# Antibody Fv substitutions against a DUF4129 domain-containing protein

The target is a DUF4129 domain-containing protein from Pseudonocardiaceae.

Target sequence: MTRAGDPWAVARQARTLNEAHDAVGRLRPPPSGEMPVWLEFYRRSAAVYAEVAETDRGHHHEALYWAGREARMAEEIDSRIRSGARAD

Starting Fv, numbered sequentially along each chain: VH: QVQLVESGGGVVRPGRSLRLSCAASGFTLSDYVMNWVRQAPGKGLEWVAYILPIGNKKYYRDSVKGRFTISRDDSKNTLYLQMNSLRTEDTAVYYCARLRTKEHPGVFLFLGMDVWGLGTTVTVSS VL: DIVMTQSPLSLSVTPGEPASISCRSSQSLLDGSGYIYLDWYLQKPGHSPQLLIYLVSNRYSGVPDRFSGSGSGTEYTLKISRVEAEDVGVYYCMQSYGSTLTFGQGTKLEIK

This is the structural model for those sequences.
Amino acid sequence: MTRAGDPWAVARQARTLNEAHDAVGRLRPPPSGEMPVWLEFYRRSAAVYAEVAETDRGHHHEALYWAGREARMAEEIDSRIRSGARAD
Amino acid sequence: QVQLVESGGGVVRPGRSLRLSCAASGFTLSDYVMNWVRQAPGKGLEWVAYILPIGNKKYYRDSVKGRFTISRDDSKNTLYLQMNSLRTEDTAVYYCARLRTKEHPGVFLFLGMDVWGLGTTVTVSS
Amino acid sequence: DIVMTQSPLSLSVTPGEPASISCRSSQSLLDGSGYIYLDWYLQKPGHSPQLLIYLVSNRYSGVPDRFSGSGSGTEYTLKISRVEAEDVGVYYCMQSYGSTLTFGQGTKLEIK
């Protein structure tokens, strides 16, 4: 049995923007998912798109856009989590 | 007033190292795509490297990959180029340049290098 | 890497006359979002480069309207409608389509 139980293993191997979109799309949590689950999703998808910007040179600017968008979504969720923990 | 000032150039033997600095004033360096561009004596412009504001990703021309490292220190608002294993063909004036960007839906636009320093001279000779 | 080829490599222009500089890329600079990543720079003698035109045809702030850019696919042109003495220098096109940036070899403009 392989040790490839990591659901992000395929996404990290994406070399094109289309491959990243497909792989990240399969990993998207349901709308009812908890904030920490969504935070992890956005952080990991941002990293996938950032790597694709390096490997898919013909879609460099598009991949940079997606990396930035996913990173902003992660920061928004992280900020909400931090605010809740401080609010008591 | 927006300004970039390079320093750290000099005369060195092949195989040695130099570290170039580019001090930025009038803007926050980490908000922009920052570049090193060089110009050998009597020759044209040649892009060397850039560093992104997002994710701190770095890109290099093939001939310097593995030898040069672009970096920045946000607390000093300063861009760096660490140049190792220098070769005679690295002899040039080195400019730092600020590249404008804009985020549109679906694309991260590069809008040209609008601010340039005066350059610092690197001479690699035996 | 994308090769950028300029022509002519030098030209001599009478003041008040037009000038045209061509730039050819080894592949299209049009991305999937419809933007074309081609810029023009001027380096005056003894000075650092300065931005003239970005994304084919947009003049940078403060650049006189006698400068215009055009092109598509692999062919791009910078035009100066009436050359002035201050326009002397070396003109470069540059692509920023992919993850690496490439300048053309330069076109030297002189006044007759």
């Amino acid at each position: 049995m392989t040790r490839a139980g990591d659901p992000w293993a395929v996404a990290r191997q994406a070399r094109t923007l289309n491959e990243a979109h497909d792989a990240v799309g399969r990993l998207r949590p349901p709308p009812s998912g908890e904030m920490p689950v969504w935070l992890e999703f956005y952080r990991r998808s941002a990293a996938v798109y950032a790597e694709v910007a390096e490997t898919d040179r013909g879609h460099h600017h598009e991949a940079l856009y997606w990396a930035g968008r996913e990173a902003r979504m992660a920061e928004e969720i992280d900020s909400r989590i931090r605010s809740g923990a401080r609010a008591d | 007033q927006v300004q970039l000032v390079e320093s750290g150039g000099g005369v060195v033997r092949p195989g040695r190292s130099l570290r170039l600095s580019c001090a930025a004033s009038g803007f926050t360096l980490s908000d922009y795509v920052m570049n090193w561009v060089r110009q050998a004596p009597g020759k044209g412009l040649e892009w060397v490297a850039y560093i992104l504001p997002i994710g701190n990703k770095k890109y290099y021309r093939d001939s310097v990959k593995g030898r040069f490292t672009i970096s920045r220190d946000d607390s000093k608002n300063t861009l760096y180029l660490q140049m190792n294993s220098l070769r005679t063909e690295d002899t040039a004036v080195y400019y730092c340049a600020r590249l404008r960007t804009k985020e549109h839906p679906g694309v991260f636009l590069f809008l040209g290098m609008d601010v340039w320093g005066l350059g610092t001279t690197v001479t690699v000779s035996s | 890497d994308i090769v950028m080829t300029q022509s002519p490599l030098s030209l001599s222009v009478t003041p008040g006359e037009p000038a045209s500089i061509s730039c050819r890329s080894s592949q299209s600079l049009l991305d999937g979002s419809g933007y074309i990543y081609l810029d023009w720079y001027l380096q005056k003698p003894g000075h650092s480069p300065q931005l003239l035109i970005y994304l084919v045809s947009n003049r940078y702030s403060g650049v006189p309207d006698r400068f215009s850019g055009s092109g598509s696919g692999t062919e791009y042109t910078l035009k100066i409608s009436r050359v002035e003495a201050e326009d002397v220098g070396v003109y470069y096109c540059m692509q920023s389509y992919g993850s690496t940036l490439t300048f053309g070899q330069g076109t030297k403009l002189e006044i007759k």

All structures and binding effects are computational predictions; none is measured experimentally.

## VH Y59F

VH Y59, in CDR-H2, packs against target E54 and H60. Its substitution by phenylalanine is computed to be favorable, and this design becomes the running best. F59 keeps both contacts and adds target A53, suggesting that the site suits a nonpolar ring and has no need of the hydroxyl.

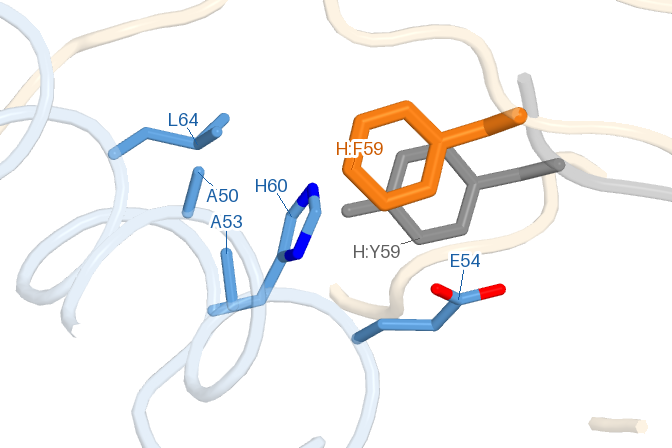
VH Y59F beside target A53, E54 and H60, with the old side chain gray, the new one orange and target residues blue. These views use one predicted model apiece and draw its polar contacts as dashes; the text counts only contacts that most of the models share.

## VH F59E

Glutamate replaces the VH F59 ring that lies against target A53, E54 and H60. The modelled interface deteriorates, so F59 stays. The design cannot be placed reliably on the target, plausibly because it gives up ring packing and brings a negative charge toward E54.

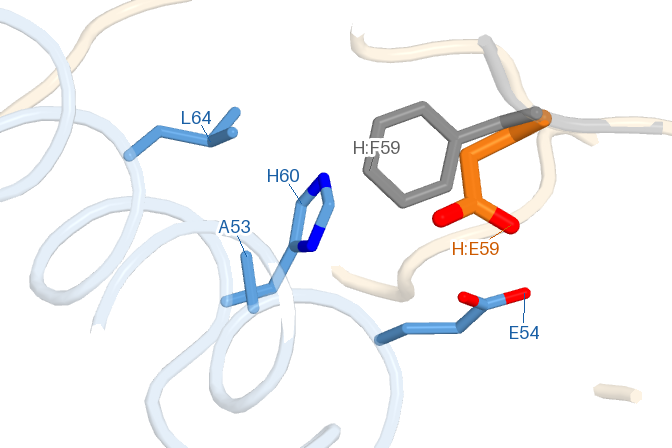
VH F59E laid onto the earlier pose, with target A53, E54, H60 and L64.

## VH K58R

VH K58, a CDR-H2 residue with no persistent target contact, becomes arginine. The modelled interface is essentially unchanged, and the substitution is not kept. R58 also finds no steady partner, as expected for a charge-preserving exchange outside the contact surface.

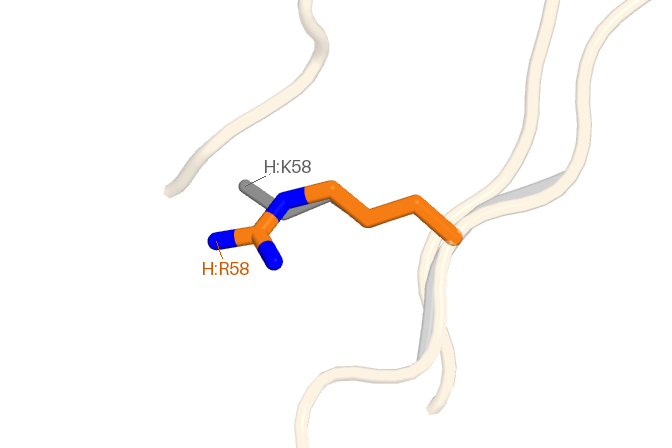
VH K58R, with no target residue near enough to be drawn.

## VL Y37L

In CDR-L1, VL Y37 rests against target H61. Leucine here is computed to be unfavorable, and tyrosine is retained. No dependable pose emerges; a shorter, branched side chain probably cannot reproduce the broad contact between tyrosine and the histidine ring.

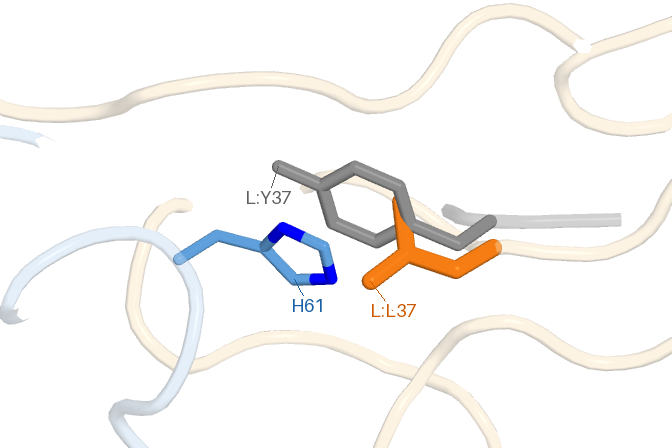
VL Y37L beside target H61.

## VH F108L

VH F108, in CDR-H3, contacts target L64 and Y65 while its backbone hydrogen-bonds to target H61. With leucine the modelled interface improves, making VH Y59F+F108L the running best.

L108 preserves these interactions. Elsewhere, VH I54 gains contact with target A71, VH V107 meets target E62, and VL G32 forms a backbone hydrogen bond with target G58. The smaller side chain may let the surrounding loops settle closer.

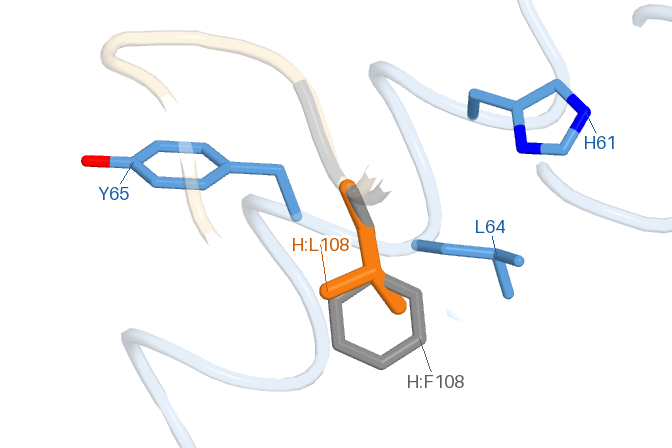
VH F108L with target H61, L64 and Y65.

## VH V107D

Aspartate replaces VH V107, a CDR-H3 residue touching target H61 and E62. The modelled interface deteriorates sharply, and valine stays. The resulting pose is uncertain, but exchanging a nonpolar contact for a carboxylate beside E62 is likely to bring both repulsion and a desolvation cost.

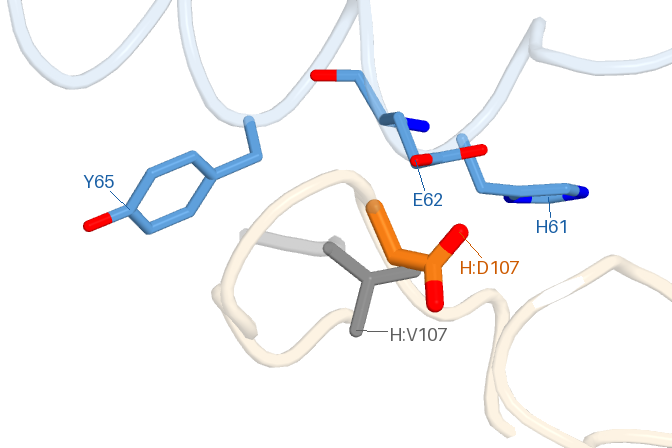
VH V107D laid onto the earlier pose, with target H61, E62 and Y65.

## VL Y97F

VL Y97, in CDR-L3, lies against target R57 and G58, and its backbone hydrogen-bonds to target H61. Phenylalanine is computed to be about neutral and is not carried forward. F97 keeps the G58 contact and the hydrogen bond. The R57 contact disappears, as does packing between VL S33 and target E62, apparently at little cost.

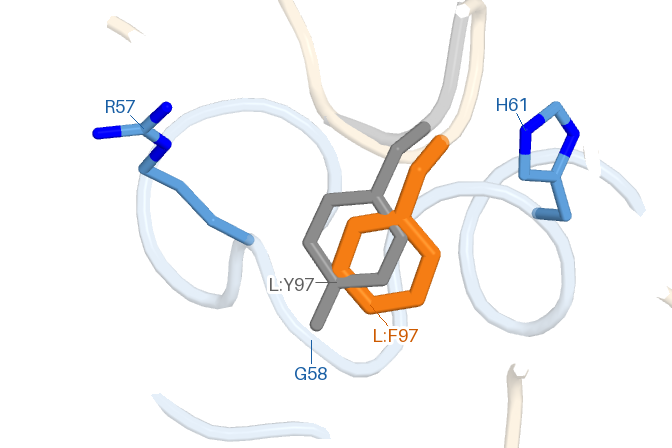
VL Y97F with target R57, G58 and H61.

## VL S99Q

In the running best, VL S99 of CDR-L3 only grazes target A53, E54 and H60. Substitution by glutamine is computed to be strongly unfavorable, so serine remains. The complex has no well-defined arrangement. Serine's faint contacts do not explain so large an effect, although there may be too little room for a longer side chain.

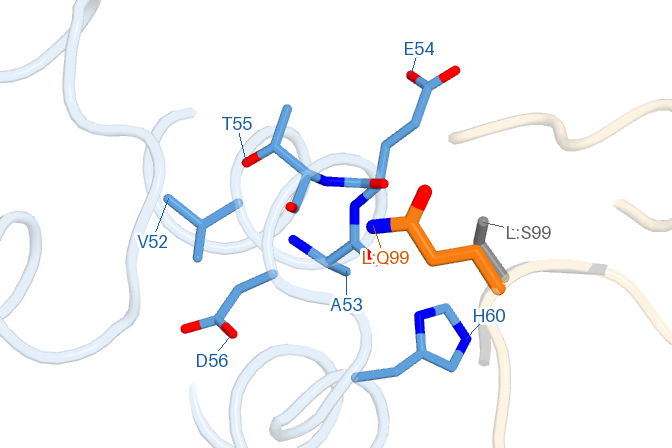
VL S99Q laid onto the earlier pose, near target A53, E54 and H60.

## VL Y37H

Histidine takes the place of VL Y37, whose ring contacts target H61. The modelled interface deteriorates markedly, and the running best stands. The design has no reliable pose. Aromatic character alone seems insufficient, perhaps because imidazole is smaller and more polar than the tyrosine ring.

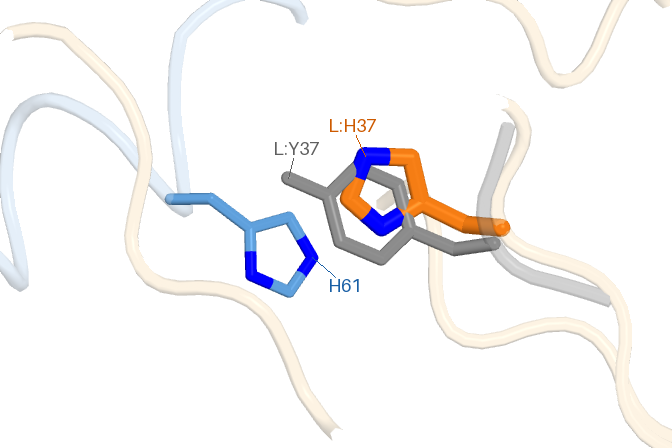
VL Y37H laid onto the earlier pose, beside target H61.

## VH E103K

VH E103, in CDR-H3, forms a salt bridge with target R72 and leans on target Y65. Reversing its charge with lysine is computed to be highly unfavorable, and glutamate is kept. New contacts cannot be assigned with confidence, but lysine presumably turns the attraction to R72 into repulsion.

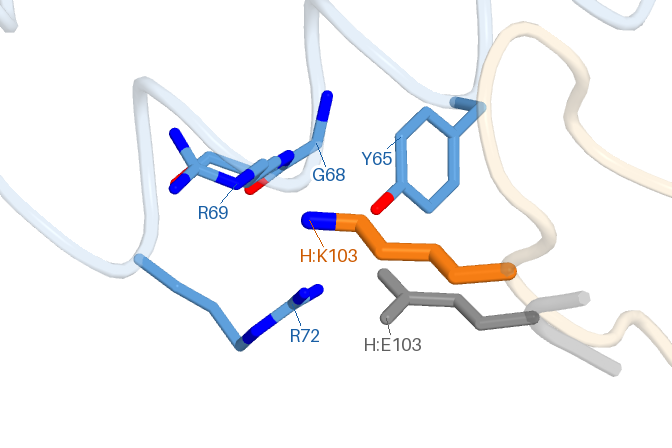
VH E103K laid onto the earlier pose, with target Y65, G68, R69 and R72.

## VH F110L

VH F110, in CDR-H3, spans target H61 and L64. When it becomes leucine, the modelled interface deteriorates, and the design is set aside. L110 still touches H61 but loses L64, suggesting that the ring's reach is needed to cover both helix residues.

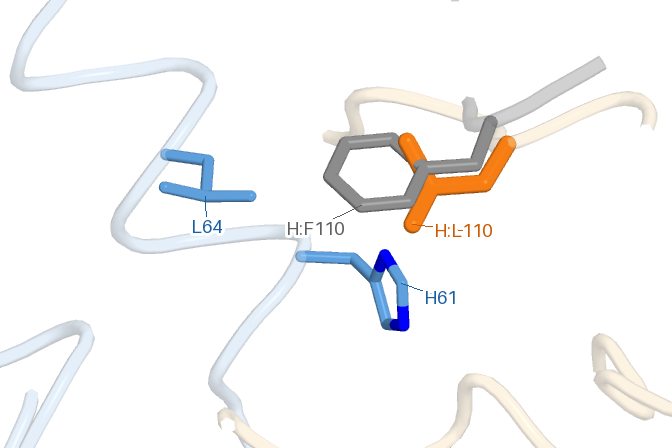
VH F110L with target H61 and L64.

## VL Y37M

This design puts methionine in place of VL Y37, the tyrosine against target H61. It is computed to be strongly unfavorable and is dropped. Its placement on the target is unresolved. Together with leucine and histidine, methionine points to a preference for a large, flat ring that hydrophobicity alone does not satisfy.

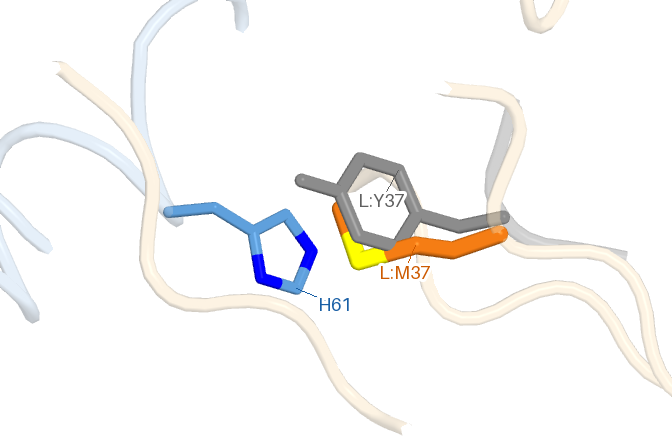
VL Y37M laid onto the earlier pose, beside target H61.

## VH I54D

VH I54, in CDR-H2, packs against target A71 and R72 in the running best. With aspartate, the modelled interface deteriorates severely, so isoleucine stays. No trustworthy pose results. Although aspartate could in principle pair with R72, nonpolar packing against this stretch of helix appears to matter more.

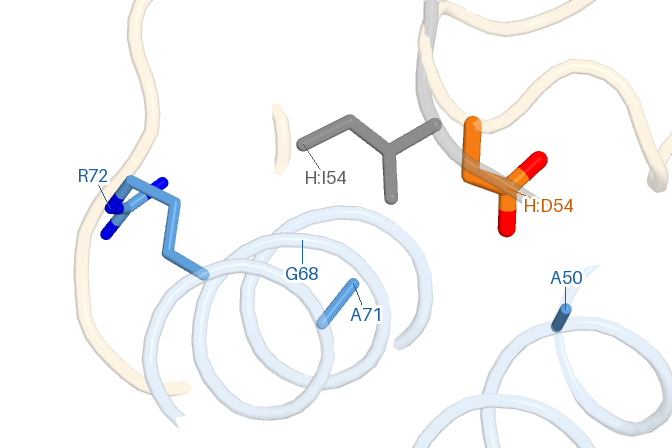
VH I54D laid onto the earlier pose, with target A50, G68, A71 and R72.

## VH G106Q

Glutamine replaces VH G106, a CDR-H3 residue in only marginal contact with target E62 and Y65. The substitution is computed to be very unfavorable, and glycine is retained. The pose is too uncertain to show why. A side chain might crowd the helix, or the loop may need a backbone conformation that glycine adopts more easily.

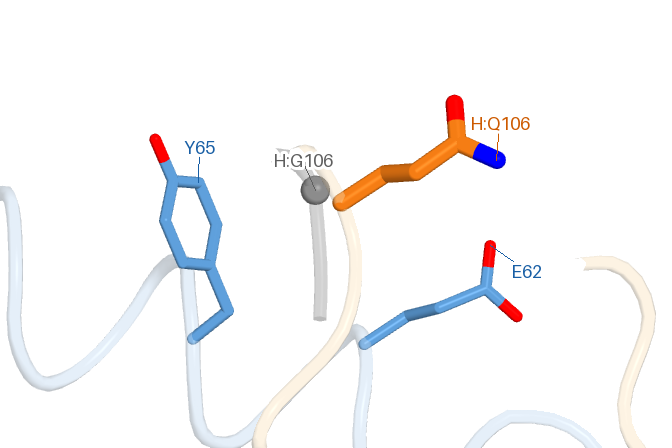
VH G106Q laid onto the earlier pose, with target E62 and Y65.

## VL S33Q

VL S33, in CDR-L1, touches target E62 and makes a backbone hydrogen bond to it. Glutamine leaves the modelled interface about as good as before and is not adopted. Q33 contacts E62 and hydrogen-bonds to it through its side chain. The bond from VL G32 to target G58 is lost, but VL D31 no longer sits near the like-charged E62, so the effects may cancel.

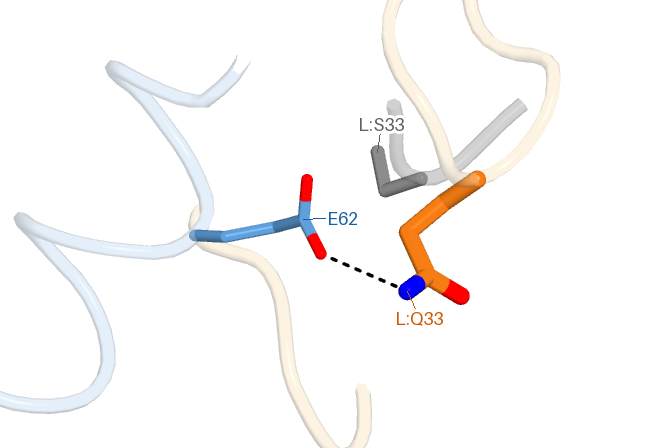
VL S33Q beside target E62.

## VH K57L

VH K57, in CDR-H2, forms salt bridges with target E51 and E54 and touches target A50. On substitution by leucine, the modelled interface improves greatly, and VH K57L+Y59F+F108L becomes the running best.

L57 gives up the salt bridges and packs against target A50 and A67. VH I54 gains contact with target G68, while VL Y97 loses its backbone hydrogen bond to target H61. The alanines probably offer a nonpolar patch where burying leucine is worth more than charge pairs that must compete with water.

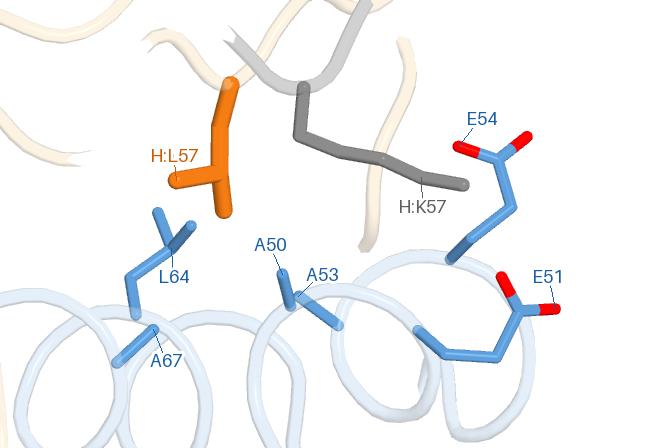
VH K57L with target A50, E51, E54 and A67.

## VL S33L

Leucine replaces VL S33, which contacts target E62 and holds it by a backbone hydrogen bond. The design is computed to be strongly unfavorable, so serine stays.

L33 touches E62 without a hydrogen bond, and VL G32 loses its bond to target G58. VH I54 gains contact with target E75, and VL Y97 recovers its bond to target H61. Because glutamine loses the same G32 bond at no net cost, albeit in an earlier background, the likelier cause is a nonpolar group against the E62 carboxylate.

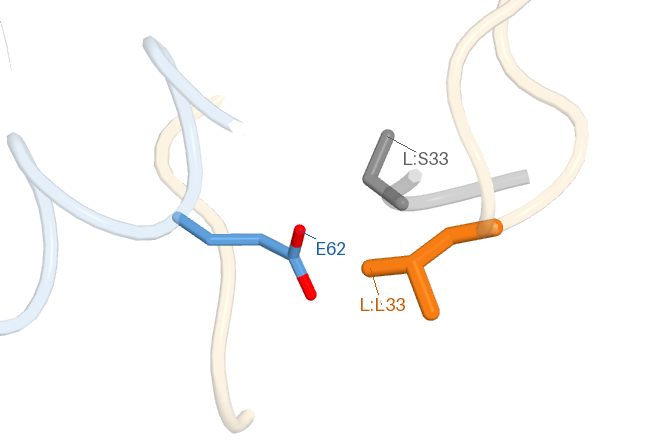
VL S33L beside target E62.

## VH K57L+Y59F+F108L

The best design overall carries VH K57L+Y59F+F108L with VL unchanged. Its modelled interface is greatly improved over the start and is predicted with confidence.

Final sequences: VH: QVQLVESGGGVVRPGRSLRLSCAASGFTLSDYVMNWVRQAPGKGLEWVAYILPIGNLKFYRDSVKGRFTISRDDSKNTLYLQMNSLRTEDTAVYYCARLRTKEHPGVLLFLGMDVWGLGTTVTVSS VL: DIVMTQSPLSLSVTPGEPASISCRSSQSLLDGSGYIYLDWYLQKPGHSPQLLIYLVSNRYSGVPDRFSGSGSGTEYTLKISRVEAEDVGVYYCMQSYGSTLTFGQGTKLEIK

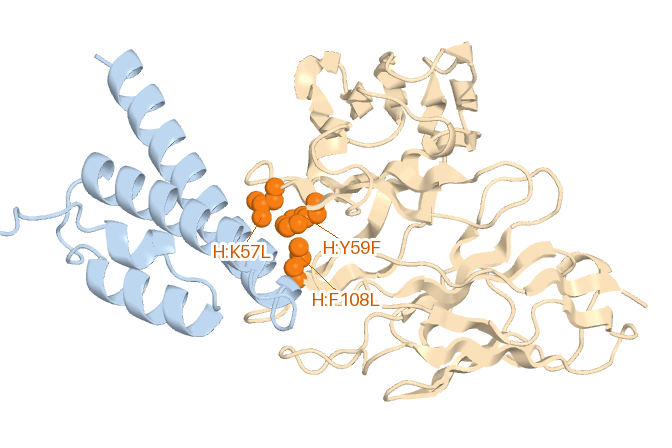
The whole final complex, with the target pale blue, the binder pale orange and the side chains that differ from the start as orange spheres.

The predictions favor a binder that surrounds target H61 and covers the nearby nonpolar helix surface. Large aromatic rings suit VL 37 and VH 110, and valine suits VH 107, while backbone hydrogen bonds from VH L108 and VL S96 hold H61. Leucine is preferred to phenylalanine at VH 108, against target L64 and Y65, but the reverse holds at VH 110. In CDR-H2, nonpolar side chains are favored: isoleucine at VH 54 near target G68 and A71, leucine at VH 57 over target A50 and A67, and phenylalanine at VH 59 beside target A53 and H60.

Among polar contacts, the predictions favor glutamate at VH 103 opposite target R72 and a residue at VL 33 that keeps a hydrogen bond to target E62. They disfavor acidic side chains at VH 54, 59 and 107, a positive charge at VH 103, leucine at VL 33, and the added bulk of glutamine at VH G106 or VL S99.